Scientist: The target is a bacterial ATP-binding cassette domain-containing protein: MSALLAIEGLTVAYGAVPVVRDASLAVAAGEVLGLVGESGSGKSTLGMAVLGLLDPAARVEAGRIMLGSDDLLALPPASRRPLCGSTIALIPQEPMAALNPTLRIGRQLDLVLRQHGKGNAGARRRLAEDALASVMIADPPRILASYPFQLSGGQLQRVLIALAFALGPKLIIADEPTTALDMSAQGAVLDLLVSRARDEGAGVLLISHNLPLVRRYADRVAVMRRGAIVESGMAADVLAAPRHAYTSALIAALPANTPQRTPLPVPEV

The starting minibinder is: MTKKEEFEKQFERVLEIVDKRKIKDKEKIRSEAVDQFMLNATLADNDKEYEELYEIFKKFMEKVRKRK

Co-folded model of the target and the binder:
């Protein structure tokens, strides 16, 4: 078994308009695959297809999506419920939209931990505090007592990463997980995400338009344009010596002074 | 409030955030809806509740498609 997630010849269309065209990619356990491309390339649609959350107007016209031995496209919607959170976790672009603004962080984490059978109230509280500490949150009780609007985007994203790993997922879909964050927070969040995924053996599908971050954190990359994967391979190789003109153009459009990050301990926040 | 009513309200909050931030890109709005669905789906008690949430999600996606 060489792949955790395998997308094989996937074609998705809105009416007669294909938005994903014969796309194939695979993510191994513990591997980070960067899926890159400009807005409208189809990468979000591909992520939605894996989650079984395509727009009802979309049709899957060909292909398969395998998660282990499961053909995700063949599952009825209710059969996907056991996968949510405990097998496939999502790290969203806008963490505020993923959280209930009327509930304290601690309440929301407790509801999820309870639903997934994570012990009695005391055990779940300890798990939540430990999970927040594991993502370098310095004062877990204070964060648990906070509402989402009282936290920074970086703090919120760390909360969601902590929750995701507390559920023990096999696959993490990270959808533009740093786009709403400032540059200093982006590295810290990706460092945490990637290191935890590798330690836990989780596969990561990292959807991003930020090529420097993908080069730094992804093992492999797939470049998507107009619904098709036009190039893929080891991230370092593809981004240093692209073979497709589109990939070359994406790299050429990067700012000349892209910040170089030095590995540092992740700061507590 | 029922979980169904709470879920419908949470999707309306997606539109409130979208409007407040002046997001016009329907693909981005769909992505926010997917994020909200995944959170609520992790809280579904049984398959029937999940299917109710999924039906609400589908109606919301249709609403986004017809927006403007």
């Amino acid at each position: 078994m060489s792949a955790l997630l395998a997308i094989e010849g996937l074609t998705v269309a809105y009416g007669a308009v294909p938005v994903v065209r014969d796309a194939s990619l695979a993510v191994a356990a513990g591997e980070v695959l960067g899926l890159v491309g400009e807005s409208g390339s189809g990468k979000s649609t591909l992520g939605m297809a894996v989650l079984g959350l395509l727009d009802p107007a979309a049709r899957v016209e060909a292909g398969r999506i395998m998660l282990g031995s499961d053909d995700l496209l063949a599952l009825p919607p209710a059969s996907r419920r056991p996968l949510c959170g405990s097998t496939i976790a999502l790290i969203p672009q806008e963490p505020m939209a993923a959280l209930n603004p009327t509930l304290r962080i601690g309440r929301q984490l407790d509801l999820v931990l309870r639903q997934h059978g994570k012990g009695n109230a005391g055990a779940r509280r300890r798990l939540a505090e430990d999970a927040l500490a594991s993502v370098m949150i310095a004062d877990p009780p204070r964060i648990l007592a906070s509402y989402p609007f009282q936290l920074s985007g970086g703090q919120l994203q760390r909360v969601l990463i902590a929750l995701a790993f507390a559920l023990g997922p096999k696959l993490i879909i990270a959808d533009e997980p740093t786009t709403a964050l400032d540059m200093s927070a982006q590295g810290a969040v990706l460092d945490l995400l990637v290191s935890r995924a590798r330690d836990e053996g989780a596969g990561v599908l990292l959807i991003s338009h930020n090529l420097p971050l993908v080069r730094r954190y992804a093992d492999r990359v797939a470049v998507m344009r107009r619904g098709a994967i036009v190039e893929s391979g080891m991230a370092a190789d593809v981004l240093a010596a692209p073979r497709h003109a589109y990939t070359s153009a994406l790299i050429a459009a990067l700012p000349a002074n892209t910040p170089q990050r030095t590995p540092l301990p992740v700061p507590e926040v | 409030m029922t979980k169904k009513e709470e879920f419908e309200k949470q999707f309306e909050r997606v539109l409130e955030i979208v409007d407040k931030r002046k997001i016009k890109d329907k693909e981005k709005i769909r992505s926010e809806a997917v994020d909200q669905f995944m959170l609520n789906a992790t809280l579904a008690d049984n398959d029937k509740e999940y299917e109710e949430l999924y039906e609400i999600f589908k109606k919301f996606m249709e609403k986004v498609r017809k927006r403007k």

Colleague: All structures and binding effects here are computed, not measured.

Scientist: Is Glu32Met, in the binder's second helix, tolerated without loss of affinity?

Colleague: Yes, and predicted affinity even improves greatly. The glutamate only grazes target Glu94 and Ala97, whereas methionine rests against Glu94. Removing a negative charge beside an acidic residue probably relieves repulsion. Although the binder's loop loses backbone hydrogen bonds to target Arg81, this becomes the running best.

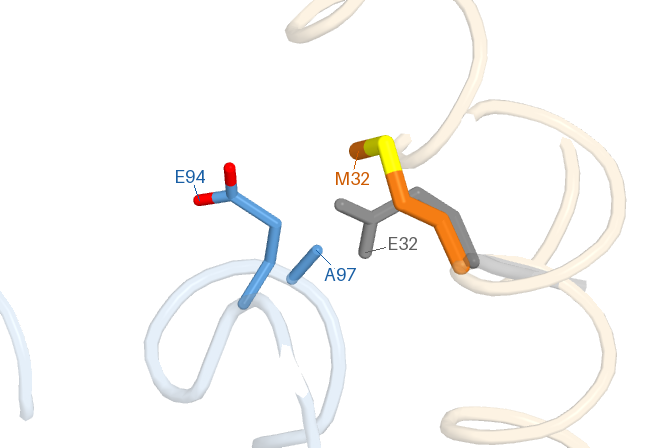
Glu32Met beside target Glu94 and Ala97, with the old side chain gray, the new one orange and target residues blue. Throughout, dashed lines are the polar contacts of just the one model drawn; some don't hold up in repeat predictions, and the text doesn't count them.

Scientist: How would you tag Asp47Phe, in the third helix: better, worse or tie?

Colleague: Worse, by a large predicted margin. Phenylalanine lies against target Pro77 and Ala78 but gives up aspartate's salt bridge to target Arg81. The nonpolar contact seems a poor substitute for that charge pair.

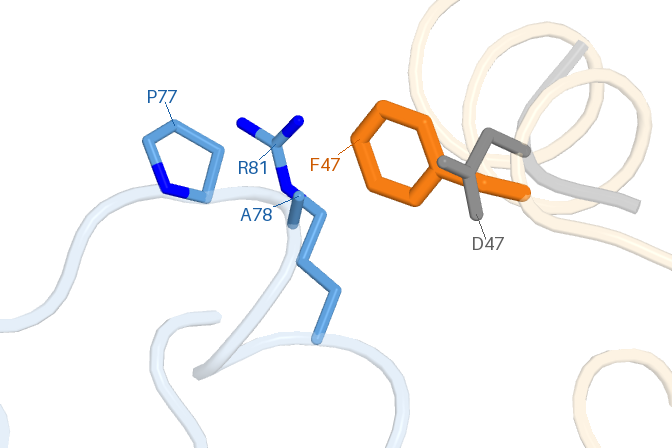
Asp47Phe with target Pro77, Ala78 and Arg81.

Scientist: Does Phe37Trp+Thr42Ile+Leu43Phe, in the second helix, retain less affinity than the running best?

Colleague: Yes, it is predicted to retain far less. On the target, the original phenylalanine meets Leu53, threonine meets His116, and leucine meets Leu111 and Val112. Their bulkier replacements all make only glancing contact. That suggests a poor fit, though no single change can be blamed.

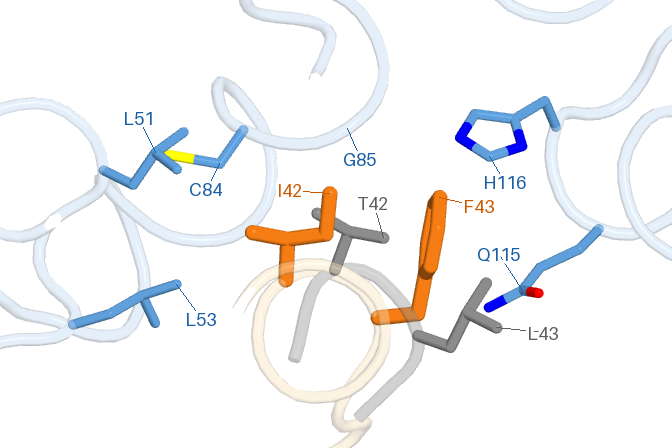
Thr42Ile+Leu43Phe near target Cys84, Gly85, Gln115 and His116, with the old binder laid onto the new pose.

Scientist: Can the binder take Gln36Asn+Ala44Thr, in the second helix and following loop, without losing affinity?

Colleague: Yes, and modelled affinity even rises, so both changes are carried forward. The shorter asparagine hydrogen-bonds to the backbone of target Ala97, which glutamine only brushes. Threonine keeps the backbone hydrogen bond to target Gln115 and engages target Arg81 through both backbone and hydroxyl. Either change could account for the gain.

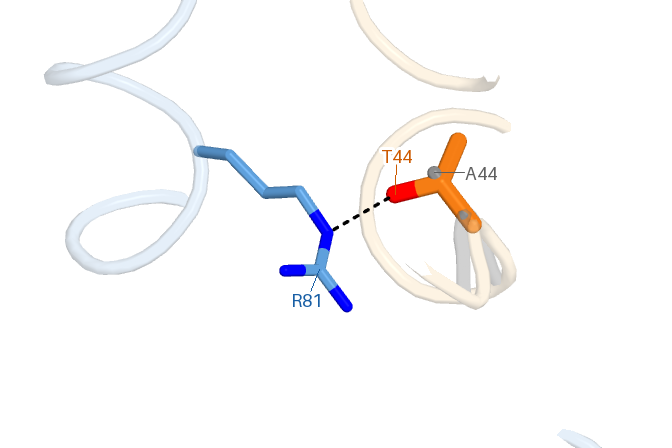
Ala44Thr with target Arg81.

Scientist: Is Lys28Arg, in the second helix, better, worse or a tie?

Colleague: A predicted tie, so lysine stays. Arginine keeps the positive charge but loses the salt bridge to target Glu94, and binder Ser31 loses its hydrogen bond to target Gln93. Neither bond appears decisive.

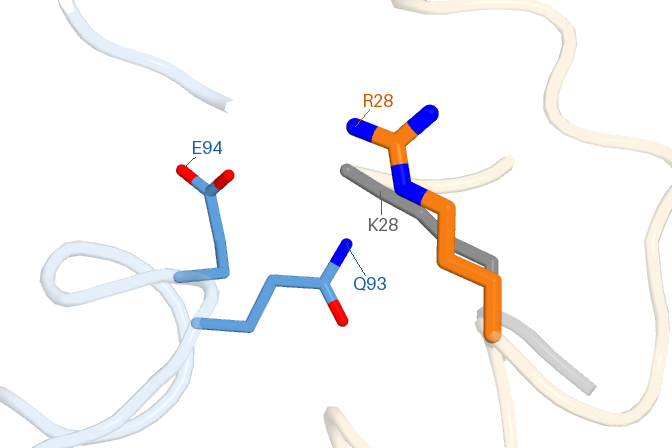
Lys28Arg with target Gln93 and Glu94.

Scientist: Does Arg13Phe+Lys28Arg+Asp35Ala, across the first two helices, hold less affinity than the running best?

Colleague: No, it holds about the same in the predictions and is not adopted. Phenylalanine trades a hydrogen bond to target Asn100 for contact with target Met96, while binder Arg28 keeps the salt bridge this time. Alanine touches target Pro92 and Ala98 but cannot make aspartate's hydrogen bonds to the target backbone at Gln93 and Glu94. New packing may offset the lost bonds.

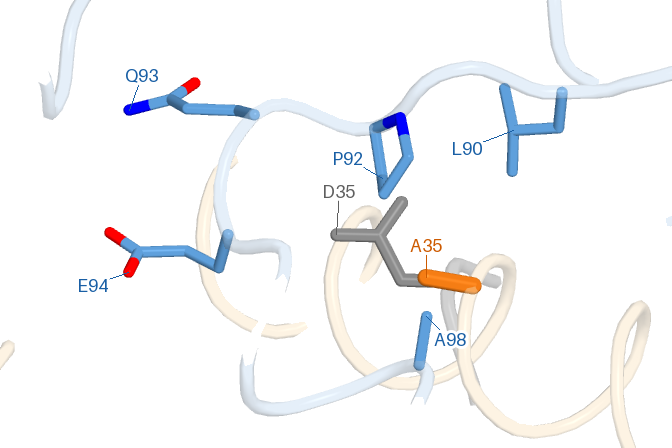
Asp35Ala with target Pro92, Gln93, Glu94 and Ala98.

Scientist: Is Gln10Asn, in the first helix, tolerated?

Colleague: Yes, with computed affinity essentially unchanged. The shorter amide nearly loses touch with target Asn100, suggesting that glutamine's contact there contributes little. The running best stands.

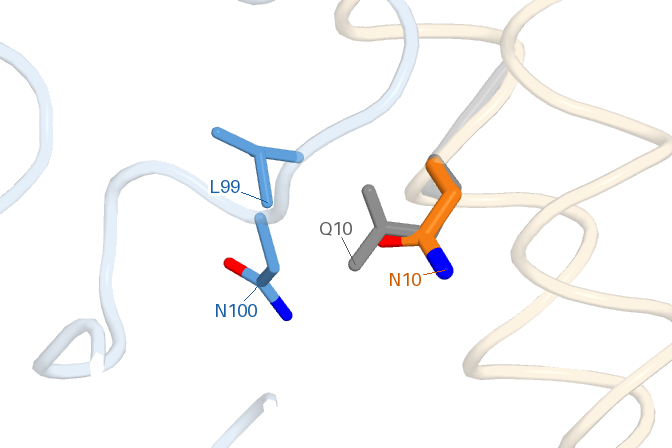
Gln10Asn with target Leu99 and Asn100.

Scientist: Better, worse or tie for Asp35Asn+Ala41Ser+Tyr54His, across the second and third helices?

Colleague: Far worse, as modelled. Asparagine loses the hydrogen bonds to the target backbone, serine scarcely reaches target Cys84, and histidine gives up most of tyrosine's packing against target Leu53 and Pro77. The variant containing Asp35Ala loses those same bonds and ties, so I suspect the lost nonpolar packing, but the changes are not separated.

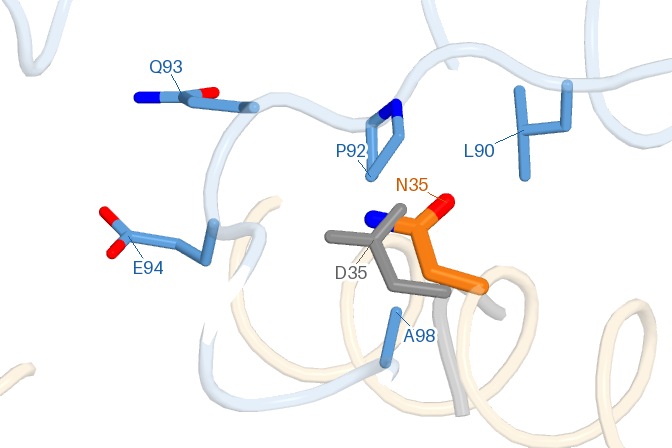
Asp35Asn with target Leu90, Pro92, Gln93 and Glu94.

Scientist: Does Asp47Phe retain less affinity than the running best now that the binder has Thr44?

Colleague: Yes, predicted affinity falls. The ring again meets target Pro77 and Ala78 at the expense of the salt bridge to target Arg81, and binder Tyr50 and Glu51 lose packing. The loop's added hydrogen bonds apparently do not make aspartate dispensable.

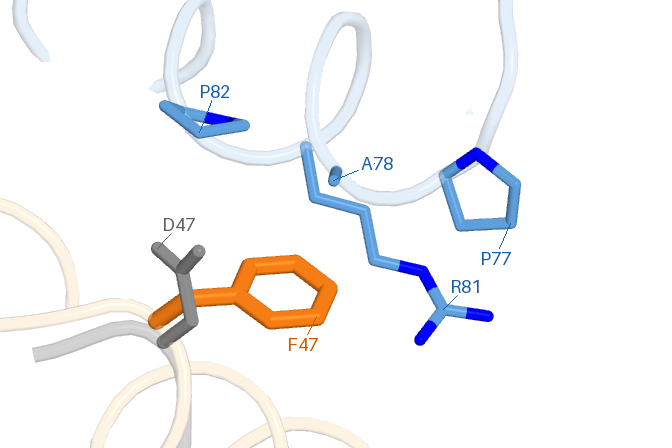
Asp47Phe with target Pro77, Ala78, Arg81 and Pro82.

Scientist: Does affinity survive Glu62Tyr, in the third helix?

Colleague: Yes, it is expected to stay about level. Glutamate only skims target Pro56, and tyrosine finds no lasting partner, so there seems little to lose or gain. Glutamate remains.

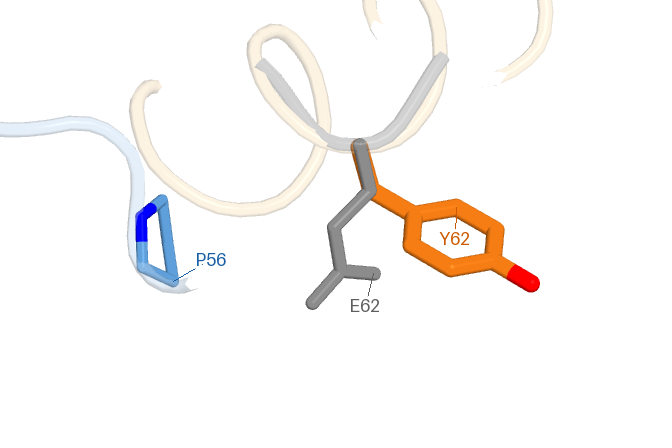
Glu62Tyr with target Pro56.

Scientist: Which tag fits Met32Val+Val34Trp+Met61Tyr, in the second and third helices: better, worse or tie?

Colleague: Much worse, by prediction. In the running best, Met32 contacts target Glu94 and Ala97, Val34 contacts target Met48 and Leu53, and Met61 contacts target Asp55 and Pro56. The variant cannot be placed reliably on the target, so its contacts are unknown. Crowding by tryptophan is only a guess.

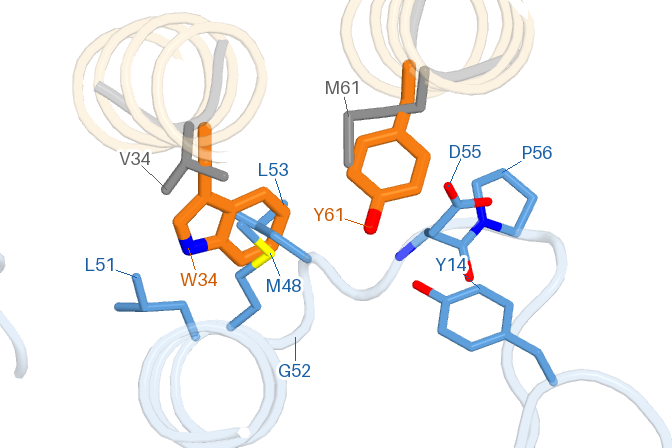
Val34Trp+Met61Tyr laid onto the earlier design's pose, near target Met48, Leu53, Asp55 and Pro56.

Scientist: Does Tyr50Asn, in the third helix, leave less affinity than the running best has?

Colleague: Yes, far less is predicted. Tyrosine spreads across target Pro77, Ala78, Arg80, Arg81 and Cys84, whereas the small asparagine just grazes Arg81. Binder Thr44 also loses its hydrogen bonds to that arginine. The ring probably both covers this patch and helps position the arginine for the loop.

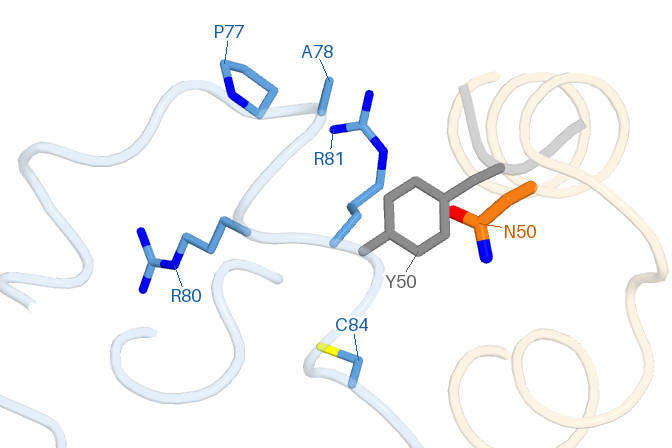
Tyr50Asn with target Pro77, Ala78, Arg80, Arg81 and Cys84.

Scientist: Is Val14Ile+Arg30Gln+Asp45Lys, spanning the first two helices and the loop, tolerated without loss?

Colleague: Yes, and computed affinity even improves, making this the running best. Isoleucine, like valine, hardly touches target Ala97. Glutamine replaces a salt bridge to target Asp55 with a hydrogen bond, and binder Arg65 gains packing against that aspartate. Lysine preserves the backbone hydrogen bond to target Arg81. These contacts do not clearly explain the gain.

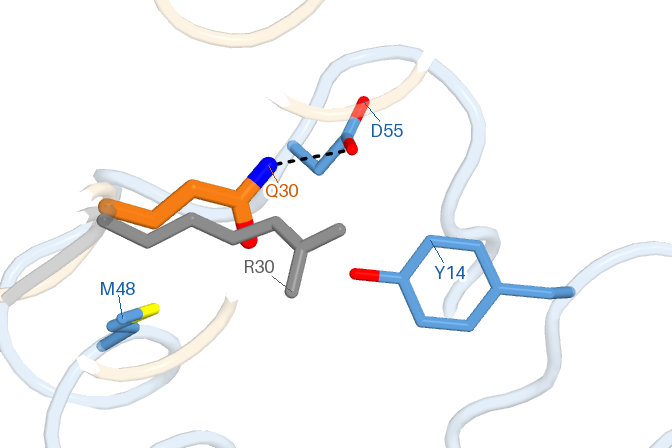
Arg30Gln with target Tyr14, Met48 and Asp55.

Scientist: Would you call Ser31Arg+Val34Ala+Leu39Ile, in the second helix, better, worse or a tie?

Colleague: A tie in the predictions, so it is set aside. Arginine turns serine's hydrogen bond with target Asp175 into a salt bridge. Alanine keeps target Met48 but loses Leu53, while isoleucine keeps target Ala98 and exchanges Leu99 for Leu163. The new charge pair may compensate for reduced packing.

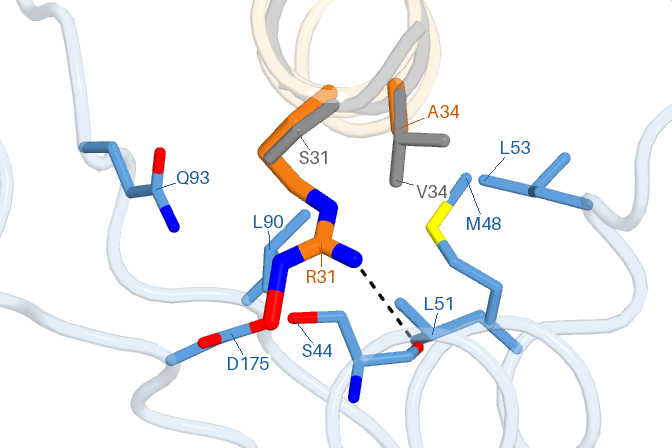
Ser31Arg+Val34Ala with target Met48, Leu53 and Asp175.

Scientist: Does Val34Thr+Leu39Ile retain less affinity than the running best?

Colleague: Yes, it is modelled to retain less. Isoleucine makes the same exchange as before, and threonine touches target Leu53 but loses Met48. Threonine resembles valine in shape, but its hydroxyl may suit this nonpolar patch poorly. Isoleucine could share the cost.

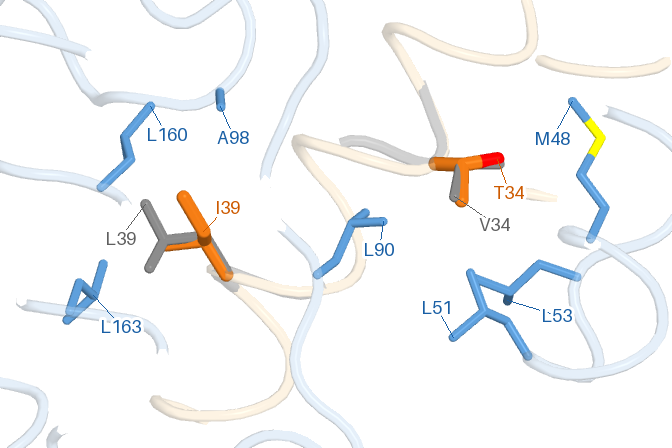
Val34Thr+Leu39Ile with target Met48, Leu53, Ala98 and Leu163.

Scientist: Is Ile14Trp+Arg21Lys+Val34Leu, in the first two helices, tolerated?

Colleague: No, much of the predicted affinity is lost. Tryptophan still only brushes target Ala97, and lysine drops arginine's salt bridge to target Glu94. Leucine reaches further than valine, adding target Leu51 and Leu90, yet binder Glu27, Asp35 and Arg65 lose contacts. The missing bridge or a shift caused by added bulk could be responsible.

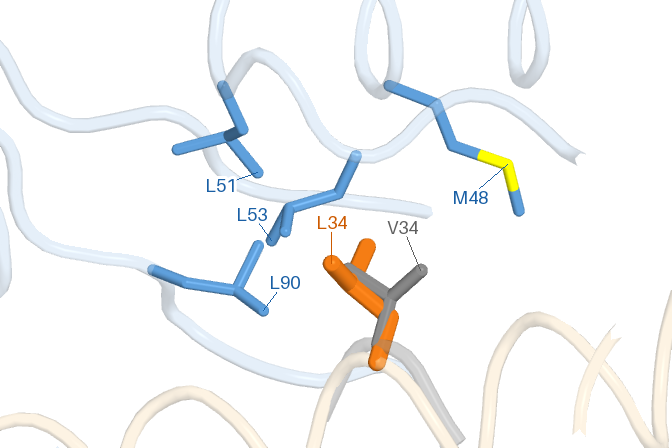
Val34Leu with target Met48, Leu51, Leu53 and Leu90.

Scientist: Which design comes out best overall?

Colleague: The one carrying Val14Ile+Arg30Gln+Glu32Met+Gln36Asn+Ala44Thr+Asp45Lys, which has a confidently modelled interface and is predicted to bind far better than the start: MTKKEEFEKQFERILEIVDKRKIKDKEKIQSMAVDNFMLNATLTKNDKEYEELYEIFKKFMEKVRKRK

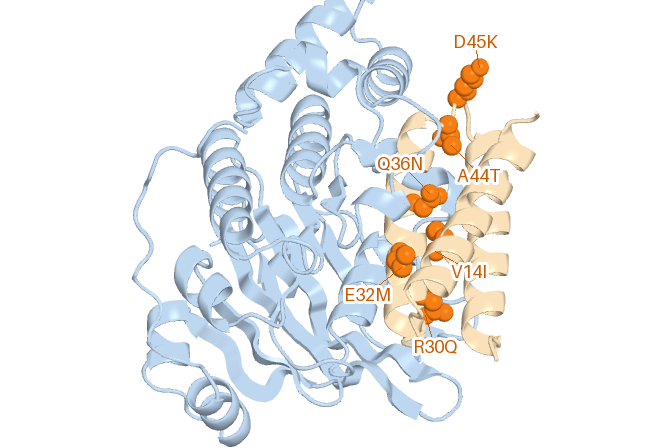
The final complex, with the target pale blue, the binder pale orange and side chains that differ from the start as orange spheres.

Scientist: So what does this target want from a binder?

Colleague: The clearest predicted preferences are uncharged Met32 beside target Glu94, acidic Asp47 paired with target Arg81, and the broad ring of Tyr50 over the patch around that arginine.

With less certainty, because the changes come in groups, the predictions favor hydrogen bonds from Asn36 to target Ala97 and from Thr44 to target Arg81, plus a salt bridge from Arg21 to target Glu94. They also favor keeping the nonpolar packing of binder Val34, Phe37 and Tyr54 around target Leu53, Ala41 against target Cys84, and Leu43 against target Leu111 and Val112.

They argue against glutamate at binder position 32, trading the charge at 47 for a ring, or shrinking Tyr50 to a small amide. Combinations that add bulk or polarity at the second helix's nonpolar contacts also fare poorly, even when a new side chain touches more of the target.